The target was a glutathione transferase from Euplotidae.

Target sequence: MESEGKIKLGYWKIRGLFRHIQYVLEYCGVEYDTKYYEAGSAPDYSGKDWFDEKFNLGLDFPNLPYLVDGDFKMTETIPIMFYIAEKHMPELIGETAKGKGTIKMLMNIIHDAKMNISKPCYSQDDKSVVMEAAEKSFEPISKFLGDKDFFMGDTMNSDDSSQKPTLPDLYITELITLVLAFDTEKTFAEKFPNIVALQKRVHALPEIKAFFESDRCPDLPFFYPLAKLHP

Starting binder: DDDDDDEEIIEKAANSKELLEALKILRRIIDRLEKKIDKVVEEIKEKGDFSFDLLKRLRKLRRKKKKAQEKFEEVLEKWFKSQ

Folding the sequences together gives this model.
Amino acid sequence: MESEGKIKLGYWKIRGLFRHIQYVLEYCGVEYDTKYYEAGSAPDYSGKDWFDEKFNLGLDFPNLPYLVDGDFKMTETIPIMFYIAEKHMPELIGETAKGKGTIKMLMNIIHDAKMNISKPCYSQDDKSVVMEAAEKSFEPISKFLGDKDFFMGDTMNSDDSSQKPTLPDLYITELITLVLAFDTEKTFAEKFPNIVALQKRVHALPEIKAFFESDRCPDLPFFYPLAKLHP
Amino acid sequence: DDDDDDEEIIEKAANSKELLEALKILRRIIDRLEKKIDKVVEEIKEKGDFSFDLLKRLRKLRRKKKKAQEKFEEVLEKWFKSQ
């Protein structure tokens, strides 16, 4: 009865891009429903569960993930995260032109890092290539974070004495989790202790801790079954 | 004959279903190259020394594998964007 008006999201039954969106939903305290599409195992890796429905959902630009909010429908991961934040917790996307611009820049940089780290997980048989991509991507990100608790710390808001997470902190945390899952020798963790500390701070947020304890956070694989390297 | 069909499928792939099929083909190509590389490496181990021919063959196979992996990632990026 009260489920009318819940945001609905669709994605493969994997963490993928959707887990990043869940961090935002959960931090904002948004109720949502998930439609999982089966991602087929070897040898077919069938996407039939999604492909059969893809063009029947009224999406202007059909893709996964998708979001449905009443009559409003959209795709694209980063726009979806901004939509949720704008509607439910606008402080996540900044208040000033400089703050908003910085957050948008960081979201694009993190997305590039996500792609550069994820691609070799599908193509390579040696995780050292994945770890090299992770180190290359995180070097400038770690420098930007510096000693701050969160990316936007006091850099763009000199009047704010407390540091709060914003969208980039929520987006990057699952990517850090992926990299740490491969980092058995702890080389990455030793090189970027501030990045590890950021992940821990986001995971310690009450909303995120509650998410991990819920049935909304199943233990799913990071990637489509076609991937060669799974942590 | 199968190699020509594979190449055409990979080159023409545009939508999410076609891109997934291209990725499956590229996975098979990479796996075959890996097996060939393993075979050459084992032959080198058995002889206890390199011959020029074995070294040249290994280098050629590794180059082909790297090119196939690069193509795989190119197709994969399109697939990520078009799911």
């Amino acid at each position: 009865m009260e489920s009318e008006g819940k945001i609905k999201l669709g994605y493969w039954k994997i963490r993928g891009l959707f887990r990043h969106i869940q961090y935002v939903l959960e931090y904002c305290g948004v109720e949502y429903d998930t439609k999982y599409y089966e991602a087929g195992s070897a040898p077919d890796y069938s996407g039939k569960d999604w492909f059969d429905e893809k063009f029947n959902l009224g999406l202007d630009f059909p893709n996964l993930p998708y979001l449905v909010d009443g009559d409003f429908k959209m795709t694209e991961t980063i726009p979806i995260m901004f939509y949720i934040a704008e509607k439910h917790m606008p402080e996540l996307i900044g208040e000033t032109a400089k703050g908003k611009g910085t957050i948008k820049m960081l979201m694009n940089i993190i997305h590039d890092a996500k792609m550069n780290i994820s691609k070799p997980c599908y193509s390579q048989d040696d995780k050292s290539v994945v770890m090299e991509a992770a180190e290359k991507s995180f070097e400038p990100i770690s420098k930007f974070l510096g000693d701050k608790d969160f990316f936007m710390g006091d850099t763009m808001n000199s009047d704010d004495s407390s540091q709060k997470p914003t969208l980039p902190d929520l987006y990057i945390t699952e990517l850090i989790t992926l990299v740490l899952a491969f980092d058995t020798e702890k080389t990455f963790a030793e090189k970027f202790p501030n990045i590890v500390a950021l992940q821990k701070r986001v995971h310690a947020l009450p909303e995120i801790k509650a998410f991990f304890e819920s049935d909304r956070c199943p233990d799913l694989p990071f990637f489509y079954p076609l991937a060669k390297l799974h942590p | 004959d199968d190699d020509d069909d594979d190449e055409e499928i990979i080159e023409k792939a545009a939508n999410s279903k076609e891109l997934l099929e291209a990725l499956k083909i590229l996975r098979r190509i990479i796996d075959r190259l890996e097996k060939k590389i393993d075979k050459v490496v084992e032959e080198i181990k058995e002889k206890g020394d390199f011959s020029f021919d074995l070294l040249k063959r290994l280098r050629k196979l590794r180059r082909k594998k790297k090119k196939a992996q690069e193509k795989f990632e190119e197709v994969l990026e399109k697939w990520f964007k078009s799911q």

All structures were computed, and every effect comes from comparing predicted interfaces, with nothing measured.

## Design 1

In the p.Leu20Val + p.Leu76Ala variant, predicted recognition of the target was far poorer than in the incumbent, here the starting binder. Leu20 had rested against target Phe51, and Leu76 against target Lys119 and Tyr122. Shortening both may have removed hydrophobic support, but the variant could not be placed reliably.

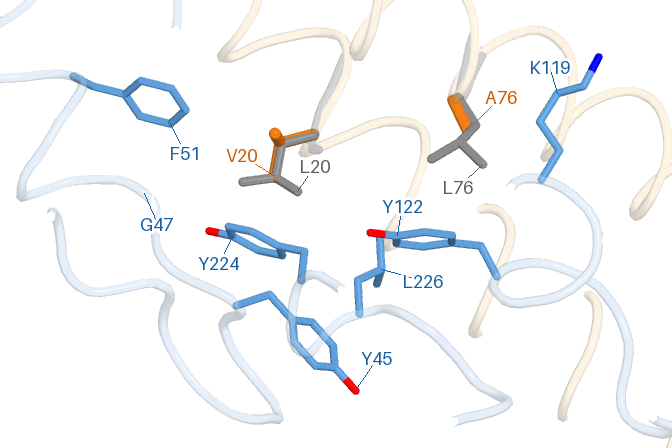
p.Leu20Val + p.Leu76Ala laid onto the earlier pose near target Phe51, Lys119 and Tyr122, with old side chains gray, new ones orange and target residues blue. These views use one predicted model apiece and draw its polar contacts as dashes; the text counts only contacts that most of the models share.

## Design 2

Against p.Leu20Ala + p.Phe72Trp, the incumbent held a large advantage in predicted binding. Phe72 had lain against target Tyr122, Ser123 and Leu226. Tryptophan might crowd that spot, while alanine offers little to target Phe51, but no dependable pose emerged to test either idea.

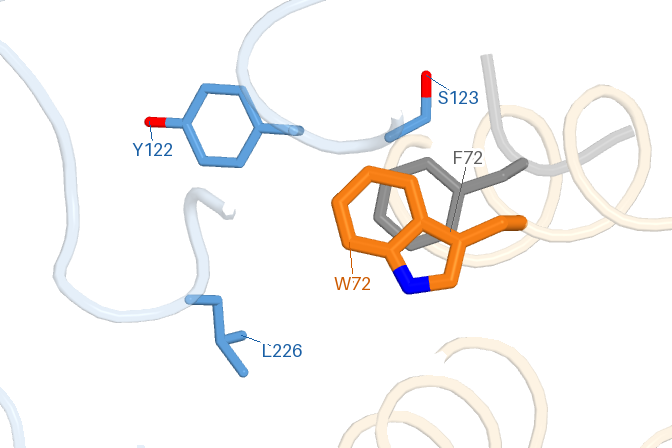
p.Phe72Trp with target Tyr122, Ser123 and Leu226.

## Design 3

For predicted binding, p.Glu34Asp + p.Phe72Ala was very harmful. Asp34 kept the salt bridge to target Lys228 and remained near the like-charged target Asp125, though no longer packed against it. Ala72 only grazed target Ser123, making the missing aromatic ring a plausible cause.

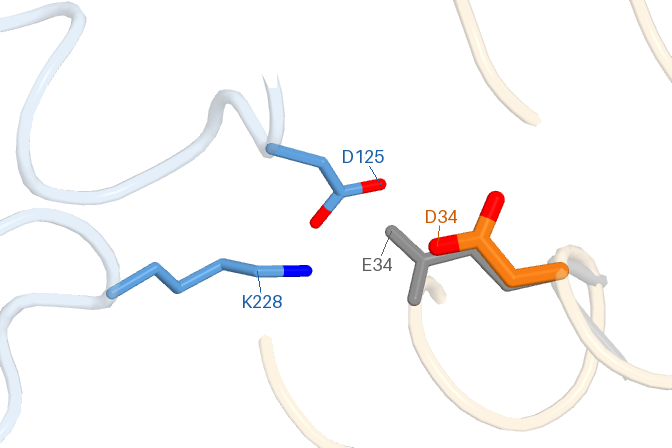
p.Glu34Asp with target Asp125 and Lys228.

## Design 4

Variant p.Arg27Lys + p.Asp31Pro had much lower predicted affinity than the incumbent. Arg27 had hydrogen-bonded to the target backbone at Tyr122 and Leu226, and Asp31 had paired with target Lys228. The new pose was uncertain, but lysine lacks arginine's branched hydrogen-bonding tip, and proline could disrupt the binder's second helix.

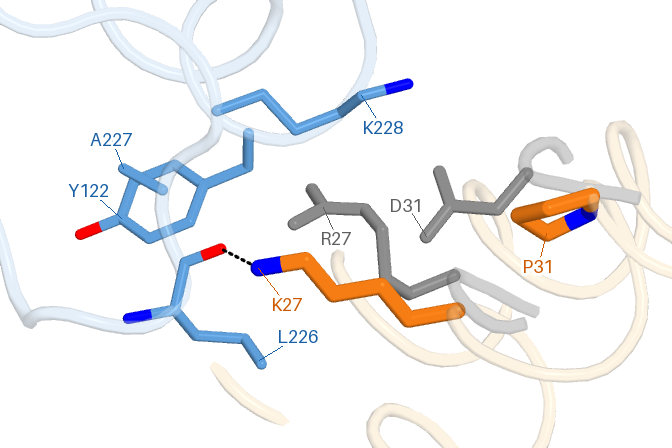
p.Arg27Lys + p.Asp31Pro with target Tyr122, Leu226 and Lys228.

## Design 5

In the p.Glu7Gln + p.Glu34Arg variant, predicted recognition improved over the incumbent. Position 7 made no lasting target contact before or after. At position 34, arginine turned a like-charge encounter with target Asp125 into a salt bridge, while giving up the bridge to target Lys228 and now facing its positive charge.

That trade probably helped, although it was not tested alone and binder Lys17 and Leu20 lost touch with target Phe51. Both substitutions were carried forward.

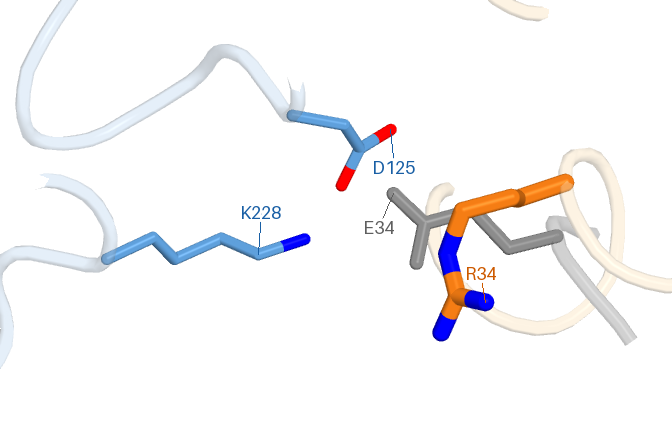
p.Glu34Arg with target Asp125 and Lys228.

## Design 6

Between p.Leu23Phe + p.Gln69Tyr and the incumbent, predicted binding strongly favored the incumbent. Phe23 still met target Leu226, and Tyr69 still met target Ser123, but glutamine's hydrogen bond to the Ser123 backbone vanished. The binder also shifted, perhaps to accommodate the bulkier rings.

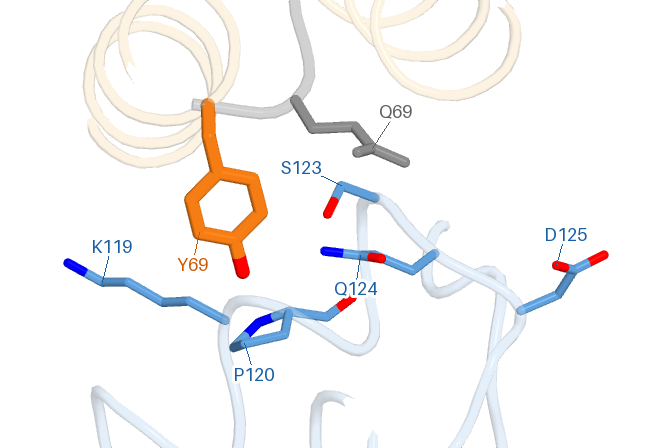
p.Gln69Tyr with target Ser123, Gln124 and Asp125.

## Design 7

For predicted binding, p.Ser16Ala + p.Phe80Trp was beneficial. Ala16 sat against target Phe51 as serine had. In the third helix, Phe80 had touched only target Tyr122 in the incumbent, whereas Trp80 also reached target Met115, Ser118 and Lys119.

The broader ring plausibly covered this patch better, though alanine's preference for helices may also have contributed. Both substitutions joined the incumbent.

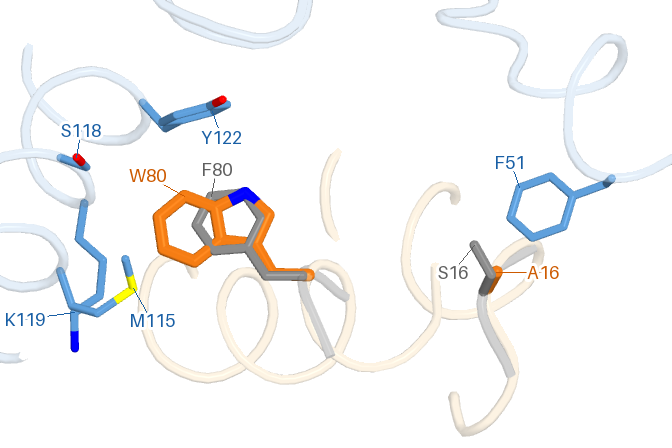
p.Ser16Ala + p.Phe80Trp with target Phe51, Met115, Ser118, Lys119 and Tyr122.

## Design 8

Variant p.Lys24Asn + p.Glu73Gln fell far below the incumbent in predicted affinity. Lys24 had leaned on target Tyr45, but the shorter asparagine merely brushed nearby residues. Gln73 kept the hydrogen bond to target Ser123 and added one to the target's Lys119 backbone. Lost packing on Tyr45 and Ser123, or the removed charges, may have outweighed that gain.

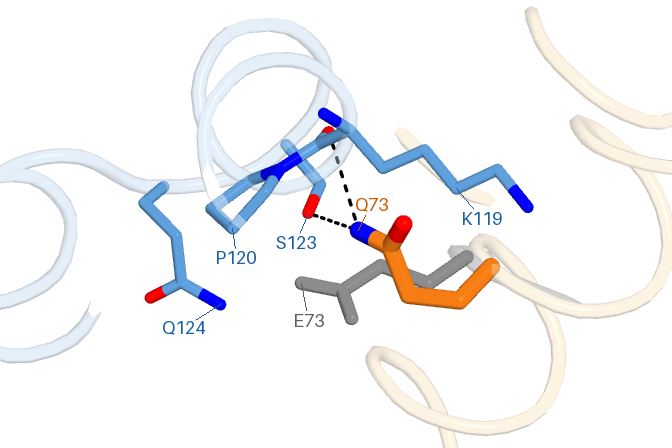
p.Glu73Gln with target Lys119 and Ser123.

## Design 9

In the p.Arg27Ile + p.Glu73Tyr variant, predicted recognition was much poorer than in the incumbent. Ile27 touched target Leu226 but could not supply arginine's hydrogen bonds to the target backbone. Tyr73 lay against target Lys119 and Pro120, without the bond to target Ser123. Packing was apparently a poor replacement for these polar links.

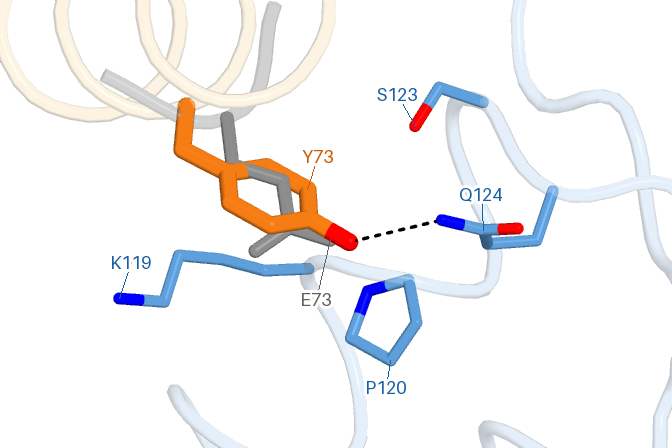
p.Glu73Tyr with target Lys119, Pro120 and Ser123.

## Design 10

Compared with p.Leu20Met + p.Phe72Ile, the incumbent had a wide lead in predicted binding. Leu20 had by now settled against target Tyr45, whereas Met20 met target Asp44 and Leu226. Ile72 kept target Ser123 but lost target Tyr122, suggesting that a branched side chain could not cover the same surface as the ring.

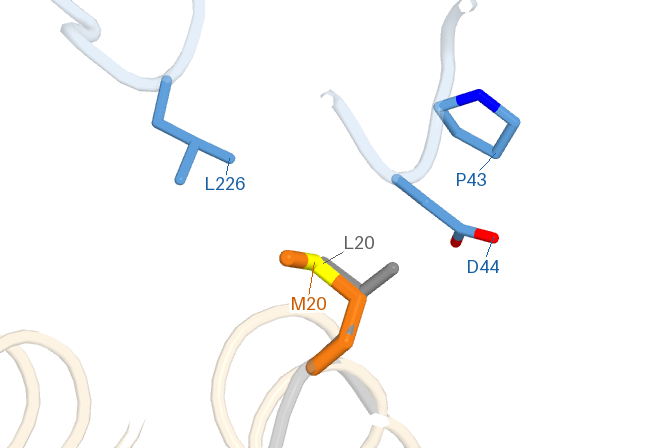
p.Leu20Met with target Pro43, Asp44 and Leu226, the old binder laid onto the new pose.

## Design 11

For predicted binding, p.Arg27Phe + p.Phe72Thr was highly detrimental. Phe27 retained packing on target Lys228 but made no hydrogen bonds to the backbone, and Thr72 reached only target Ser123. Both positions thus let go of target Tyr122, which may explain the drop.

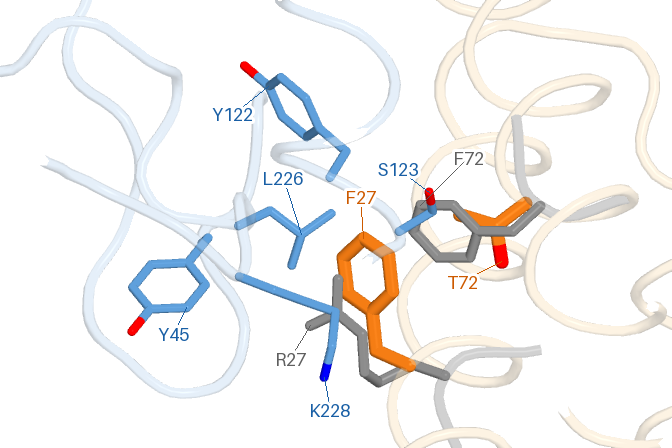
p.Arg27Phe + p.Phe72Thr with target Tyr122, Ser123, Leu226 and Lys228.

## Design 12

Variant p.Asp31Arg + p.Arg34Met showed far lower predicted affinity than the incumbent. Arg31 formed a salt bridge with target Asp125, at the expense of the one to target Lys228. Met34 left Asp125 and only skimmed target Gln124 and Val129. Moving the positive charge along the helix seemed no substitute for the earlier acid and base pair.

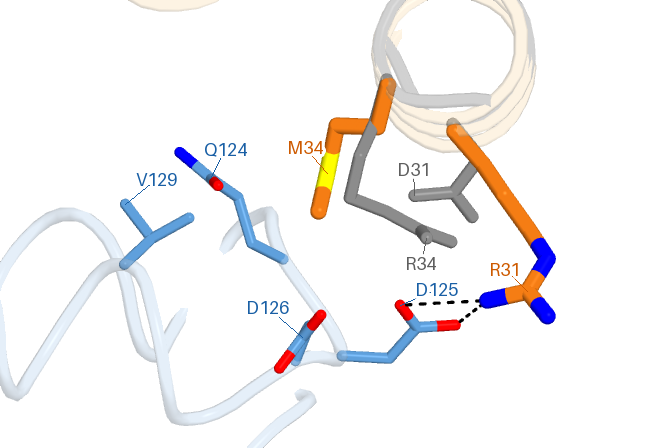
p.Asp31Arg + p.Arg34Met with target Gln124, Asp125 and Val129, the old binder laid onto the new pose.

## Design 13

In the p.Asp31Glu + p.Glu73Val variant, predicted recognition was poorer than in the incumbent. Glu31 had the same charge as aspartate but lost the salt bridge to target Lys228, hinting that length mattered too. Val73 stayed against target Lys119 but could not hydrogen-bond to target Ser123.

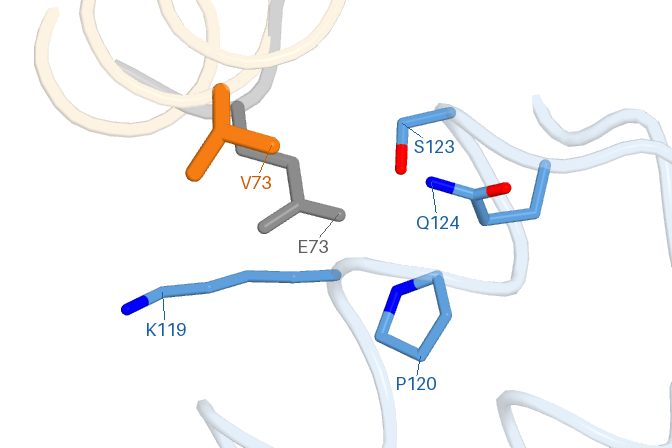
p.Glu73Val with target Lys119 and Ser123.

## Design 14

With p.Gln69His + p.Glu77Arg set against the incumbent, the predicted binding advantage went heavily to the incumbent. His69 preserved glutamine's hydrogen bonds to target Gln124 and the Ser123 backbone. Arg77 lost the salt bridge to target Lys119, making the charge reversal the likelier cause. Binder Lys65 also lost its bridge to target Asp125.

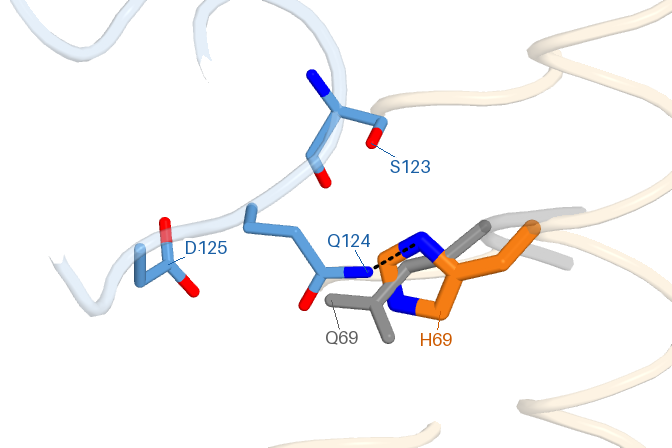
p.Gln69His with target Ser123 and Gln124.

## Design 15

For predicted binding, p.Phe72Ser + p.Glu77Phe did severe harm. The pair removed both the ring against target Tyr122 and the acid that had paired with target Lys119. Either loss could have mattered, but the variant's position was too uncertain to assign new contacts.

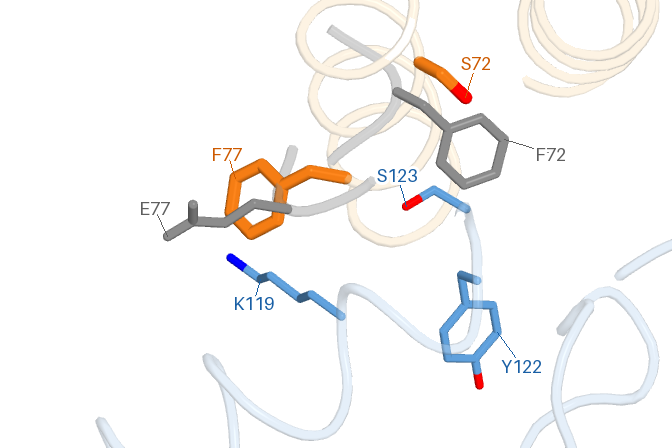
p.Phe72Ser + p.Glu77Phe with target Lys119, Tyr122 and Ser123.

## Design 16

Variant p.Lys24Leu + p.Gln83Val had lower predicted affinity than the incumbent. Leu24 kept target Tyr45 and added target Asp44. At the binder's tail, Val83 retained packing on target Trp12 and backbone hydrogen bonds to target Trp50 and Lys54, while gaining target Phe51. These contacts did not explain the decline.

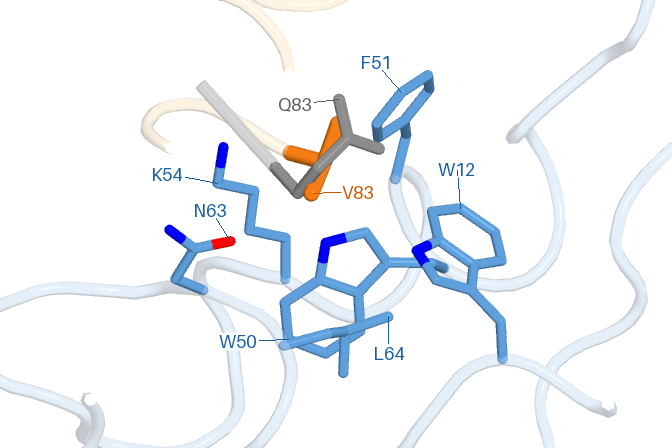
p.Gln83Val with target Trp12, Trp50, Phe51 and Lys54.

## Design 17

In the p.Phe72Met + p.Trp79Met variant, predicted recognition was far weaker than in the incumbent. Met72 still touched target Tyr122 and Ser123, but Met79 lost tryptophan's hold on target Tyr224 and Leu226. That points toward position 79, although methionine may also have fitted less snugly at 72.

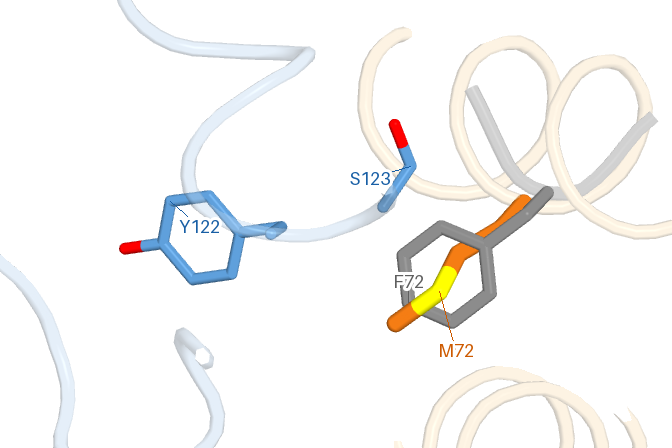
p.Phe72Met with target Tyr122 and Ser123.

## What the target wants

The best design overall was design 7, carrying p.Glu7Gln + p.Ser16Ala + p.Glu34Arg + p.Phe80Trp. It improved on the starting binder in predicted binding, and its interface was modelled with confidence.

Its sequence: DDDDDDQEIIEKAANAKELLEALKILRRIIDRLRKKIDKVVEEIKEKGDFSFDLLKRLRKLRRKKKKAQEKFEEVLEKWWKSQ

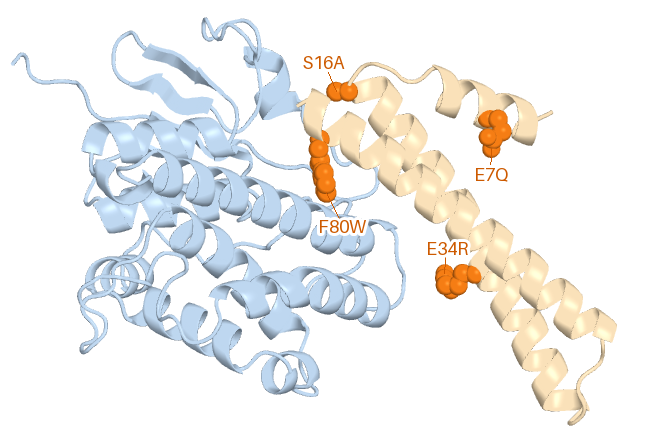
The final complex, with the target pale blue, the binder pale orange and side chains that differ from the start as orange spheres.

Substitutions always came in pairs, so preferences at single positions remain inferences. The predictions favored large hydrophobic side chains along the binder's third helix: Phe72, Leu76 and Trp80 around target Tyr122, and Trp79 against target Tyr224 and Leu226. On the second helix, they favored keeping Leu20 and Lys24 against target Tyr45, and Leu23 against target Leu226.

Around that packing, they favored well-placed polar groups. Arg27 bonded to the target backbone, Gln69 and Glu73 to target Ser123, and the backbone of the binder's tail to target Trp50, Lys54 and Asn63. The preferred charges were acids at 31 and 77, facing target Lys228 and Lys119, and bases at 34 and 65, facing target Asp125.

The predictions argued against replacing Phe72, shrinking the leucines or Trp79, reversing the charges at 31 and 77, putting proline in the second helix, and trading hydrogen-bonding side chains for purely hydrophobic ones.